Variants of an antibody Fv against an SRPBCC domain-containing protein from the Terrabacteria group

Target sequence: MRARATLDSDELIAVRHLDADPEMVWRMFTTPEHLAAFWGGDHATIRTGSVSADLRIGGAFTLATVGVDGCSHPLRFRYEVIDPPSLLSFSSPHSGLVTEISLEPAGVGTMVRIRQRALPADLRTEQARTGLTGVLERLALVLTDLTRTEGMNL

Starting Fv: VH: QVQLVQSGAEVKKPGSSVKVSCKASGGSFSLNHLHWVRQAPGQGLEWMGGIRPFSGKTDYNQRFKGRVTITADESTSTAYMELSSLRSEDTAVYYCARRDPRVLLVEYFEYWGQGTLVTVSS VL: DIVMTQTPLSLSVTPGQPASISCRSSQSLVDSDGDTLLHWYLQKPGQSPQLLIYFVSNRASGVPDRFSGSGSGTDFTLKISRVEAEDVGVYYCMQNLQVPLTFGQGTKLEIK

Modelled complex:
Amino acid sequence: MRARATLDSDELIAVRHLDADPEMVWRMFTTPEHLAAFWGGDHATIRTGSVSADLRIGGAFTLATVGVDGCSHPLRFRYEVIDPPSLLSFSSPHSGLVTEISLEPAGVGTMVRIRQRALPADLRTEQARTGLTGVLERLALVLTDLTRTEGMNL
Amino acid sequence: QVQLVQSGAEVKKPGSSVKVSCKASGGSFSLNHLHWVRQAPGQGLEWMGGIRPFSGKTDYNQRFKGRVTITADESTSTAYMELSSLRSEDTAVYYCARRDPRVLLVEYFEYWGQGTLVTVSS
Amino acid sequence: DIVMTQTPLSLSVTPGQPASISCRSSQSLVDSDGDTLLHWYLQKPGQSPQLLIYFVSNRASGVPDRFSGSGSGTDFTLKISRVEAEDVGVYYCMQNLQVPLTFGQGTKLEIK
């Protein structure tokens, strides 16, 4: 149920089960306003209006995070693979970091797997590992909130 | 900046319908639950219902369920409240309201529209 | 439906003096996570309502620290430590534990 992540050398893999079908989870990862709601996890926020996604192979994917220090940190990626609803991949042209998101049906929900490889040395940390599990935990909460059928106390 | 801008005041006859719009800007429309609250002249606040635009799911106050329909159009970032079979008692200011987009699983209204006066008279 | 009862319904206060508004719910407002789902709004004359306090005691953005909320279970209080002219309006409590969301009747605050 809870997210698990492992960091091994320059590779970080996180997995979690989500109570939403792959098409709904795909919408969360591919719609700028939806992505902004969870990608910062528990410790960072996404600067309002900063997410831009040209969802095509070679298209730009950009956003800005605001850390606990209040500073904005721009991030820029290029889409490598777009196979809806199951596989999304993008890379950082600057650092070589590659992120791959796999969505597999799991009962009435989805098993999400995020694999980040070629991690820069300063991102091979426990903070990066727990940050990624925080992203997946935030995603799970947002999906529950968006898809509940009744009331505030279920 | 989050803003909710409502359609203008309306004068309606008993038995007709009214449809009030609420255009949202700032933040994600589909992630932000939107609610309608009314206030009759000199009276308190009364929740009418709400919508989750992402899923299209609605909740209604039982007092209005047969007469109120709440919808949302993601392409225009606009929610609508339609009240049918109008009576003089439906004369009120109608507000749309939205929660903080960062708050989950809890509904309290951080952002409010300017209100739309609907007057029902013969 | 959860009934929200405010007292007093009208309050006249000398500037600089404290004010206290009570809200009582017909059942506990504590959810399964232990959060208490009670919020306060102020509607100034001629304006839309504005959020004042959320989750019993948290001040909304821009709300002065002279406003404080407290309480638990079914009994809640909004306090203004030193009333100012701009505090005039109607104060509402609201619960969101269950549908329908319900407001108290309102407490009108006036300056003496």
């Amino acid at each position: 149920m809870r997210a698990r992540a492992t960091l091994d050398s320059d590779e970080l893999i996180a997995v979690r089960h989500l109570d939403a079908d792959p098409e709904m989870v795909w919408r969360m990862f591919t719609t700028p306003e939806h992505l902004a709601a969870f990608w910062g996890g528990d410790h960072a926020t996404i600067r309002t209006g900063s997410v831009s996604a040209d969802l095509r192979i070679g298209g730009a994917f950009t956003l800005a995070t605001v850390g606990v220090d209040g500073c904005s940190h721009p991030l820029r990626f290029r889409y490598e693979v777009i196979d809806p609803p199951s596989l999304l991949s993008f890379s950082s042209p600057h650092s070589g970091l590659v992120t791959e998101i796999s969505l597999e049906p799991a009962g009435v929900g989805t098993m999400v797997r995020i694999r980040q490889r070629a991690l820069p040395a300063d991102l091979r940390t426990e903070q990066a590992r727990t940050g990624l599990t925080g992203v997946l935990e935030r995603l799970a909460l947002v999906l529950t909130d968006l898809t509940r059928t009744e009331g505030m106390n279920l | 900046q989050v803003q909710l801008v409502q359609s203008g005041a309306e004068v309606k006859k008993p038995g007709s319908s009214v449809k009030v719009s609420c255009k949202a800007s700032g933040g994600s429309f589909s992630l932000n639950h939107l609610h309608w609250v009314r206030q009759a002249p000199g009276q308190g606040l009364e929740w009418m219902g709400g919508i989750r635009p992402f899923s299209g799911k609605t909740d209604y106050n039982q007092r209005f369920k047969g007469r109120v329909t709440i919808t949302a159009d993601e392409s225009t970032s606009t929610a609508y409240m339609e009240l049918s079979s109008l009576r003089s008692e439906d004369t009120a200011v109608y507000y749309c309201a939205r929660r903080d987009p960062r708050v989950l699983l809890v509904e309290y209204f951080e952002y409010w529209g300017q209100g739309t006066l609907v007057t029902v008279s013969s | 439906d959860i009934v929200m009862t405010q007292t007093p319904l009208s309050l006249s206060v000398t500037p600089g003096q404290p004010a206290s508004i009570s809200c009582r719910s017909s059942q506990s407002l504590v959810d399964s996570d232990g959060d208490t789902l009670l919020h306060w709004y102020l509607q100034k004359p001629g304006q839309s309502p504005q959020l004042l306090i959320y989750f019993v005691s948290n001040r909304a953005s821009g709300v002065p620290d002279r406003f404080s909320g407290s309480g638990s279970g079914t009994d809640f209080t909004l306090k203004i430590s030193r009333v100012e002219a701009e505090d005039v309006g109607v104060y509402y409590c609201m619960q969101n534990l269950q549908v329908p969301l319900t407001f108290g009747q309102g407490t009108k605050l006036e300056i003496k």

Residues are numbered sequentially along each chain, not by an antibody scheme. All structures were modelled, and each effect on binding was a computed judgment of the interface, not a measurement.

The site comprised two largely helical stretches of the target, M24 to A37 and R138 to L146, together with the C-terminal tail. In the starting design, CDR-H1 lay against target E33 and H34, CDR-H2 bridged the two stretches, and CDR-H3 ran along the helix bearing target D145. The light chain met the tail. Each variant was made from, and compared with, the best design so far, called the baseline.

Heavy L104P replaced a CDR-H3 leucine that rested against target R138, L141, V142 and D145. Predicted affinity decreased, and the starting design remained the baseline. The variant could not be placed reliably on the target. Proline has less reach than leucine and constrains the backbone, so it may have both reduced the packing and distorted the loop.

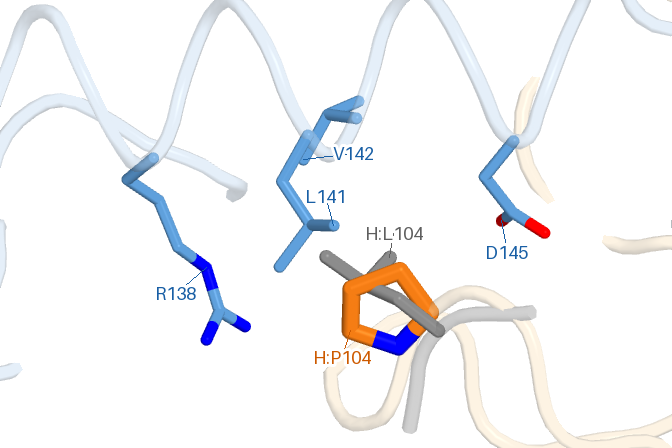
Heavy L104P is shown with target R138, L141, V142 and D145, with the old side chain in gray, the new one in orange and the target residues in blue. Dashes in these pictures mark polar contacts in a single prediction; the text counts only contacts that most of the models share.

Heavy R52H changed a CDR-H2 arginine that hydrogen-bonded to the backbone of target D145 but also lay near the like charge of target R148. The calculation disfavored it, and arginine was retained. No dependable binding geometry emerged. Histidine was probably too short to keep the hydrogen bond, a loss that any relief of repulsion did not appear to offset.

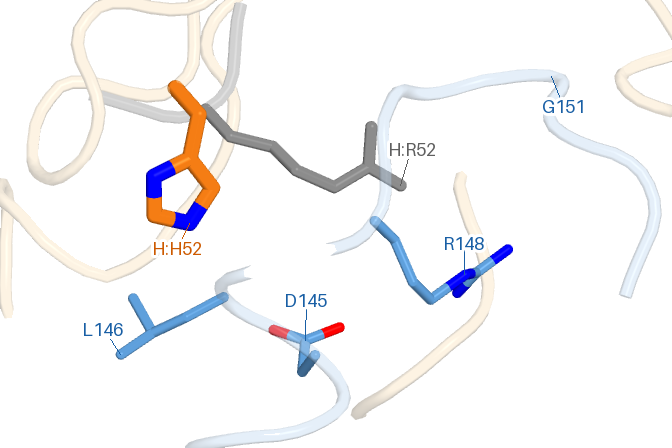
Heavy R52H is shown with target D145, L146, R148 and G151.

Heavy S28A removed the hydroxyl from a CDR-H1 serine lying against target E33. Predicted affinity increased, and this variant became the baseline. Alanine kept the same contact, while heavy F54 gained packing against target L143 and heavy L104 lost contact with target R138 and V142. A small side chain without a polar group seemed sufficient here, although these mixed changes did not clearly explain the gain.

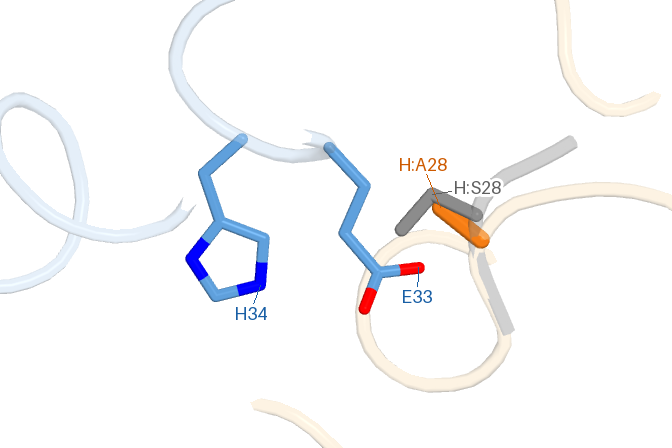
Heavy S28A is shown beside target E33 and H34.

Heavy R99Q neutralized a CDR-H3 arginine that formed a salt bridge with target D145. It was strongly disfavored by the calculation and was not kept. The modelled complex was too uncertain for contacts to be assigned. Glutamine can donate hydrogen bonds but is shorter and uncharged, which suggested that pairing the target aspartate with a positive charge helped anchor the interface.

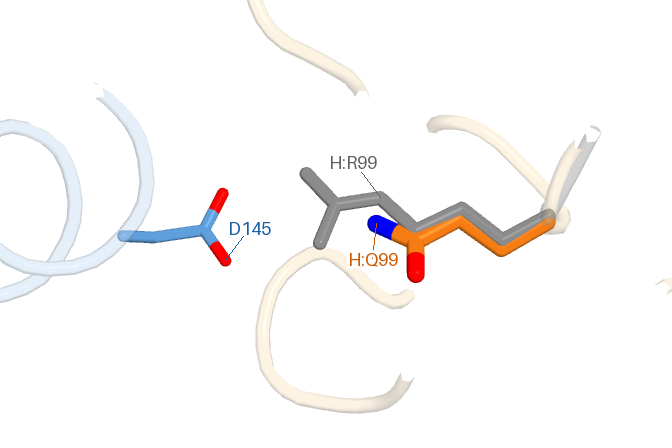
Heavy R99Q is shown with target D145, with the variant superimposed on the earlier design's pose.

Heavy L104N/L105Y exchanged adjacent CDR-H3 leucines. In the baseline, both touched target L141 and D145, and heavy L105 also met target T144 and made a backbone hydrogen bond to target D145. Predicted affinity decreased sharply, so both leucines stayed. The variant had no reliable placement. A polar asparagine may have suited the nonpolar part of the helix poorly, or tyrosine may have been too bulky; the two effects could not be separated.

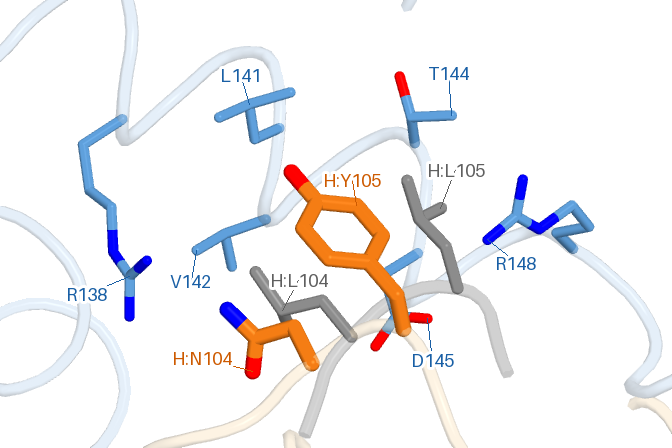
Heavy L104N/L105Y is shown with target R138, L141, V142, T144, D145 and R148.

Heavy D59H/light L97N altered two residues facing the tail. The CDR-H2 aspartate grazed target T149, G151 and M152, and the CDR-L3 leucine brushed target M152 and N153. The pair was favored by the calculation, and both mutations entered the baseline. Heavy H59 packed against target L154, whereas light N97 only skimmed target N153. The Fv also shifted: heavy Q1 gained a hydrogen bond to target T48, and the backbones of heavy F29 and S30 bonded to target E33. Heavy A28 lost its packing with target E33, and heavy H33 lost its contacts with target D145. Removing an acid that had lain near target E150 in the starting design may have helped, but neither mutation could be credited alone.

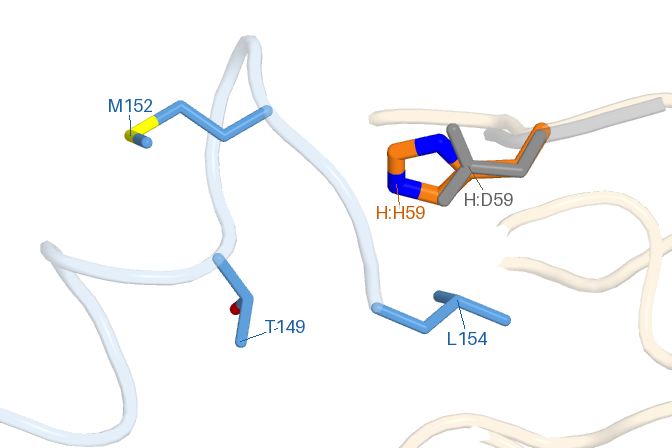
Heavy D59H is shown with target T149, M152 and L154, with the old binder superimposed on the new pose.

Heavy F54I/H59D replaced the CDR-H2 phenylalanine lying among target M24, R27, H34 and L146, and returned the histidine beside target L154 to aspartate. Predicted affinity decreased, leaving the baseline unchanged. Isoleucine still reached target M24 and R27, but no longer H34 or L146. Heavy D59 and H35 met target M152, and the bond from heavy Q1 to target T48 disappeared. The aromatic ring probably spanned the two helical stretches better, although the restored negative charge may also have contributed to the decrease.

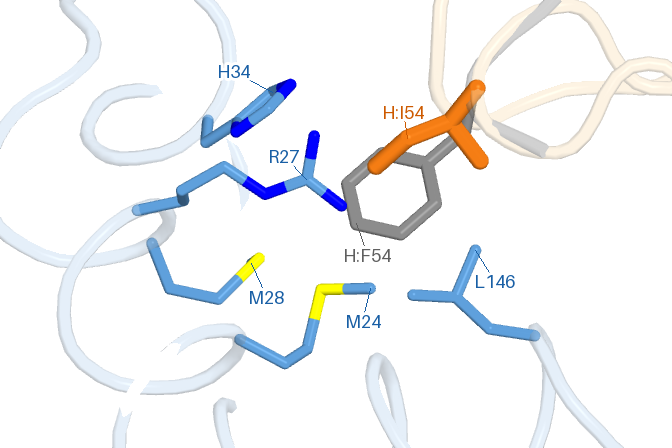
Heavy F54I is shown among target M24, R27, M28, H34 and L146.

Heavy S30K/L31V changed a CDR-H1 serine whose backbone bonded to target E33 and a leucine that lay against target H34 and L146. The calculation strongly disfavored the pair, and neither mutation was kept. Contacts could not be read with confidence. Lysine might have crowded the loop despite the acidic residue nearby, or the shorter valine might have packed less fully.

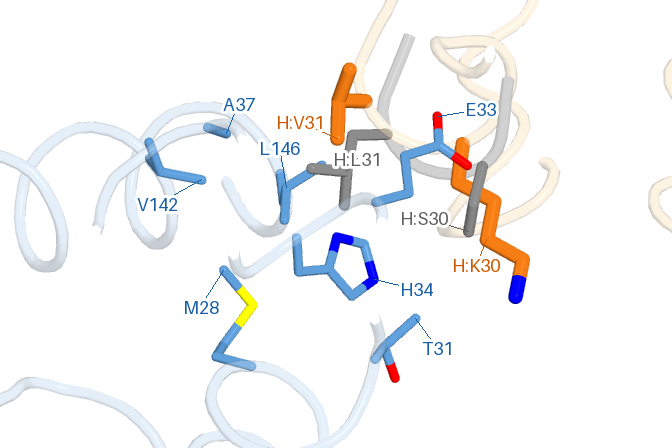
Heavy S30K/L31V is shown with target M28, T31, E33, H34, A37, V142 and L146.

Heavy E107R reversed the charge of a CDR-H3 glutamate that made marginal contact with target L154. Predicted affinity decreased, and glutamate was retained. Arginine only grazed target M152 and N153 and formed no salt bridge. Heavy S30 gained a hydrogen bond to target E33, while heavy Q1 lost its bond to target T48. These contacts gave no clear explanation, though another positive charge may have been unfavorable in a loop that already carried heavy R99 and R102.

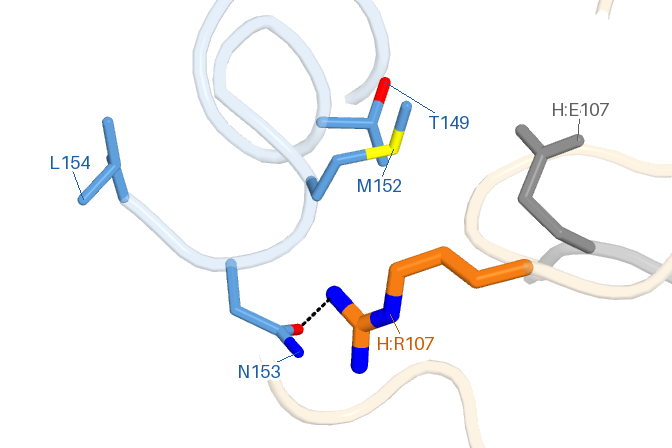
Heavy E107R is shown near target T149, M152, N153 and L154.

Light D33Q neutralized a CDR-L1 aspartate that formed a salt bridge with target R148. Predicted affinity was essentially unchanged, and the baseline kept its aspartate. Glutamine made only glancing contact with the same arginine. This salt bridge apparently contributed little, as is common for charge pairs exposed to water.

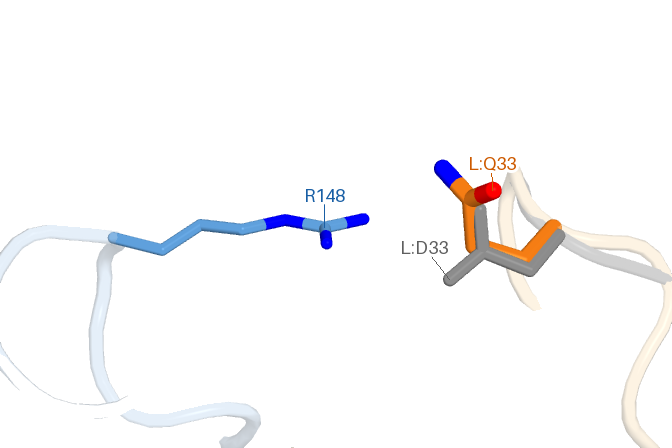
Light D33Q is shown beside target R148.

Heavy H33V replaced a CDR-H1 histidine that rested on target L154. The mutation was favored by the calculation and joined the baseline. Valine packed against target M152, heavy L105 gained contact with target R148, and light V99 reached target G151. Against these gains, heavy E107 came near the like charge of target D145, and heavy Q1 lost its bond to target T48. A compact nonpolar side chain plausibly gave the methionine a better seat and let the tail settle between the two chains.

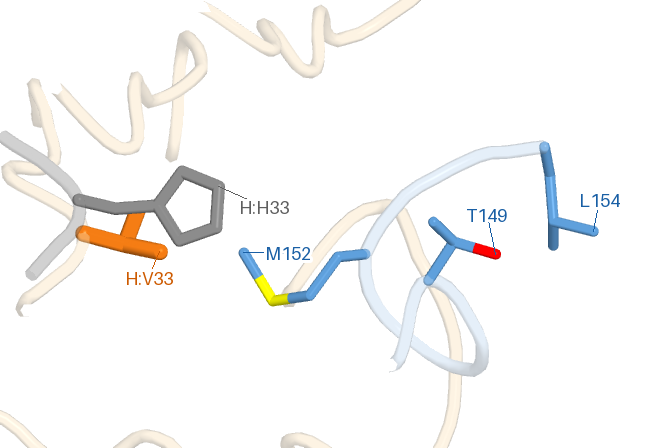
Heavy H33V is shown with target T149, M152 and L154.

Heavy L31V/K57G shortened the leucine against target H34 and L146 and removed a CDR-H2 lysine side chain that brushed target T149. There was a large decrease in predicted affinity, and the baseline stood. Valine kept the leucine's partners, while glycine made no consistent contact. Heavy S30 traded a hydrogen bond with target H34 for one with target E33, and packing was lost between heavy E107 and target M152 and between light V99 and target G151. Both variants containing heavy L31V were strongly disfavored, suggesting that leucine's reach mattered. However, that mutation was never tested alone, and glycine could also have loosened CDR-H2.

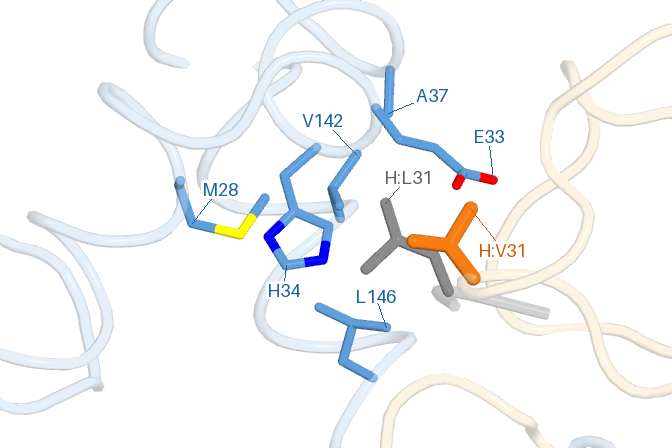
Heavy L31V is shown with target M28, E33, H34, A37, V142 and L146.

Heavy A28K placed a long, positive side chain where alanine lightly touched target E33. The calculation strongly disfavored it, so alanine remained. Lysine skimmed target E33, A36 and A37 without forming a salt bridge, and heavy E107 lost its packing with target M152. Together with the serine-to-alanine result, this suggested a preference for a small nonpolar residue, although the contacts did not account for the size of the decrease.

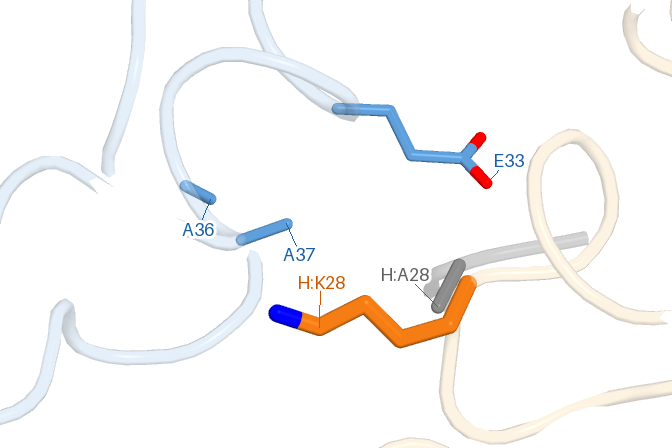
Heavy A28K is shown near target E33, A36 and A37.

Heavy R102Y/L104H changed two CDR-H3 residues. The arginine lay against target T45 and made a backbone hydrogen bond to target R138, and the leucine covered target R138, L141, V142 and D145. Predicted affinity decreased greatly, and the variant was set aside. No reliable arrangement of the complex was obtained. As with proline and asparagine, histidine may have been a poor substitute for leucine on this nonpolar patch, but losing the arginine may also have mattered.

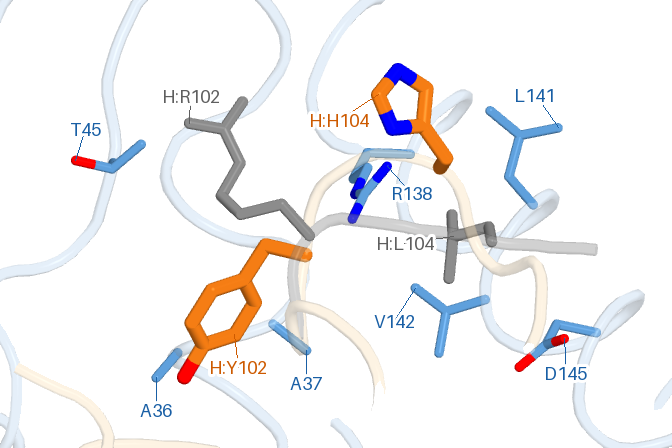
Heavy R102Y/L104H is shown with target A36, A37, T45, R138, L141, V142 and D145.

The best design overall carried heavy S28A/H33V/D59H and light L97N. The calculation strongly favored it over the starting design, and its interface was predicted with moderate confidence.

Final Fv: VH: QVQLVQSGAEVKKPGSSVKVSCKASGGAFSLNVLHWVRQAPGQGLEWMGGIRPFSGKTHYNQRFKGRVTITADESTSTAYMELSSLRSEDTAVYYCARRDPRVLLVEYFEYWGQGTLVTVSS VL: DIVMTQTPLSLSVTPGQPASISCRSSQSLVDSDGDTLLHWYLQKPGQSPQLLIYFVSNRASGVPDRFSGSGSGTDFTLKISRVEAEDVGVYYCMQNNQVPLTFGQGTKLEIK

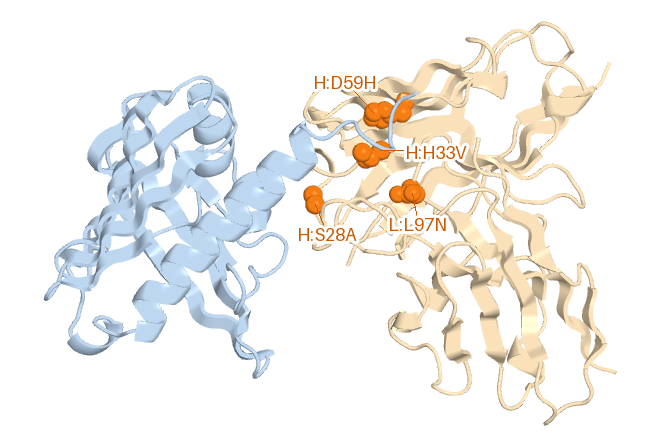
The final complex is shown with the target in pale blue, the binder in pale orange and the side chains that differ from the start as orange spheres.

Overall, the predictions favored a binder that met target D145 with positive charge and covered the neighboring helical surface with nonpolar side chains. Heavy R52 and R99 both formed salt bridges with that aspartate in the final model, and replacing either was disfavored. Leucine was preferred at heavy 104, over target L141 and V142. Heavy L31, F54 and L105 also appeared to carry the interface, calling for leucines and an aromatic ring, although the evidence came only from paired mutations.

Around this core, the predictions favored alanine at heavy 28, valine at heavy 33 against target M152, and histidine at heavy 59 together with asparagine at light 97. They were indifferent to losing the salt bridge from light D33. They argued against proline or polar residues at heavy 104, against trimming the nonpolar side chains that faced target H34 and L146, and against adding positive charge at heavy 28 or 107 merely because an acidic target residue lay nearby.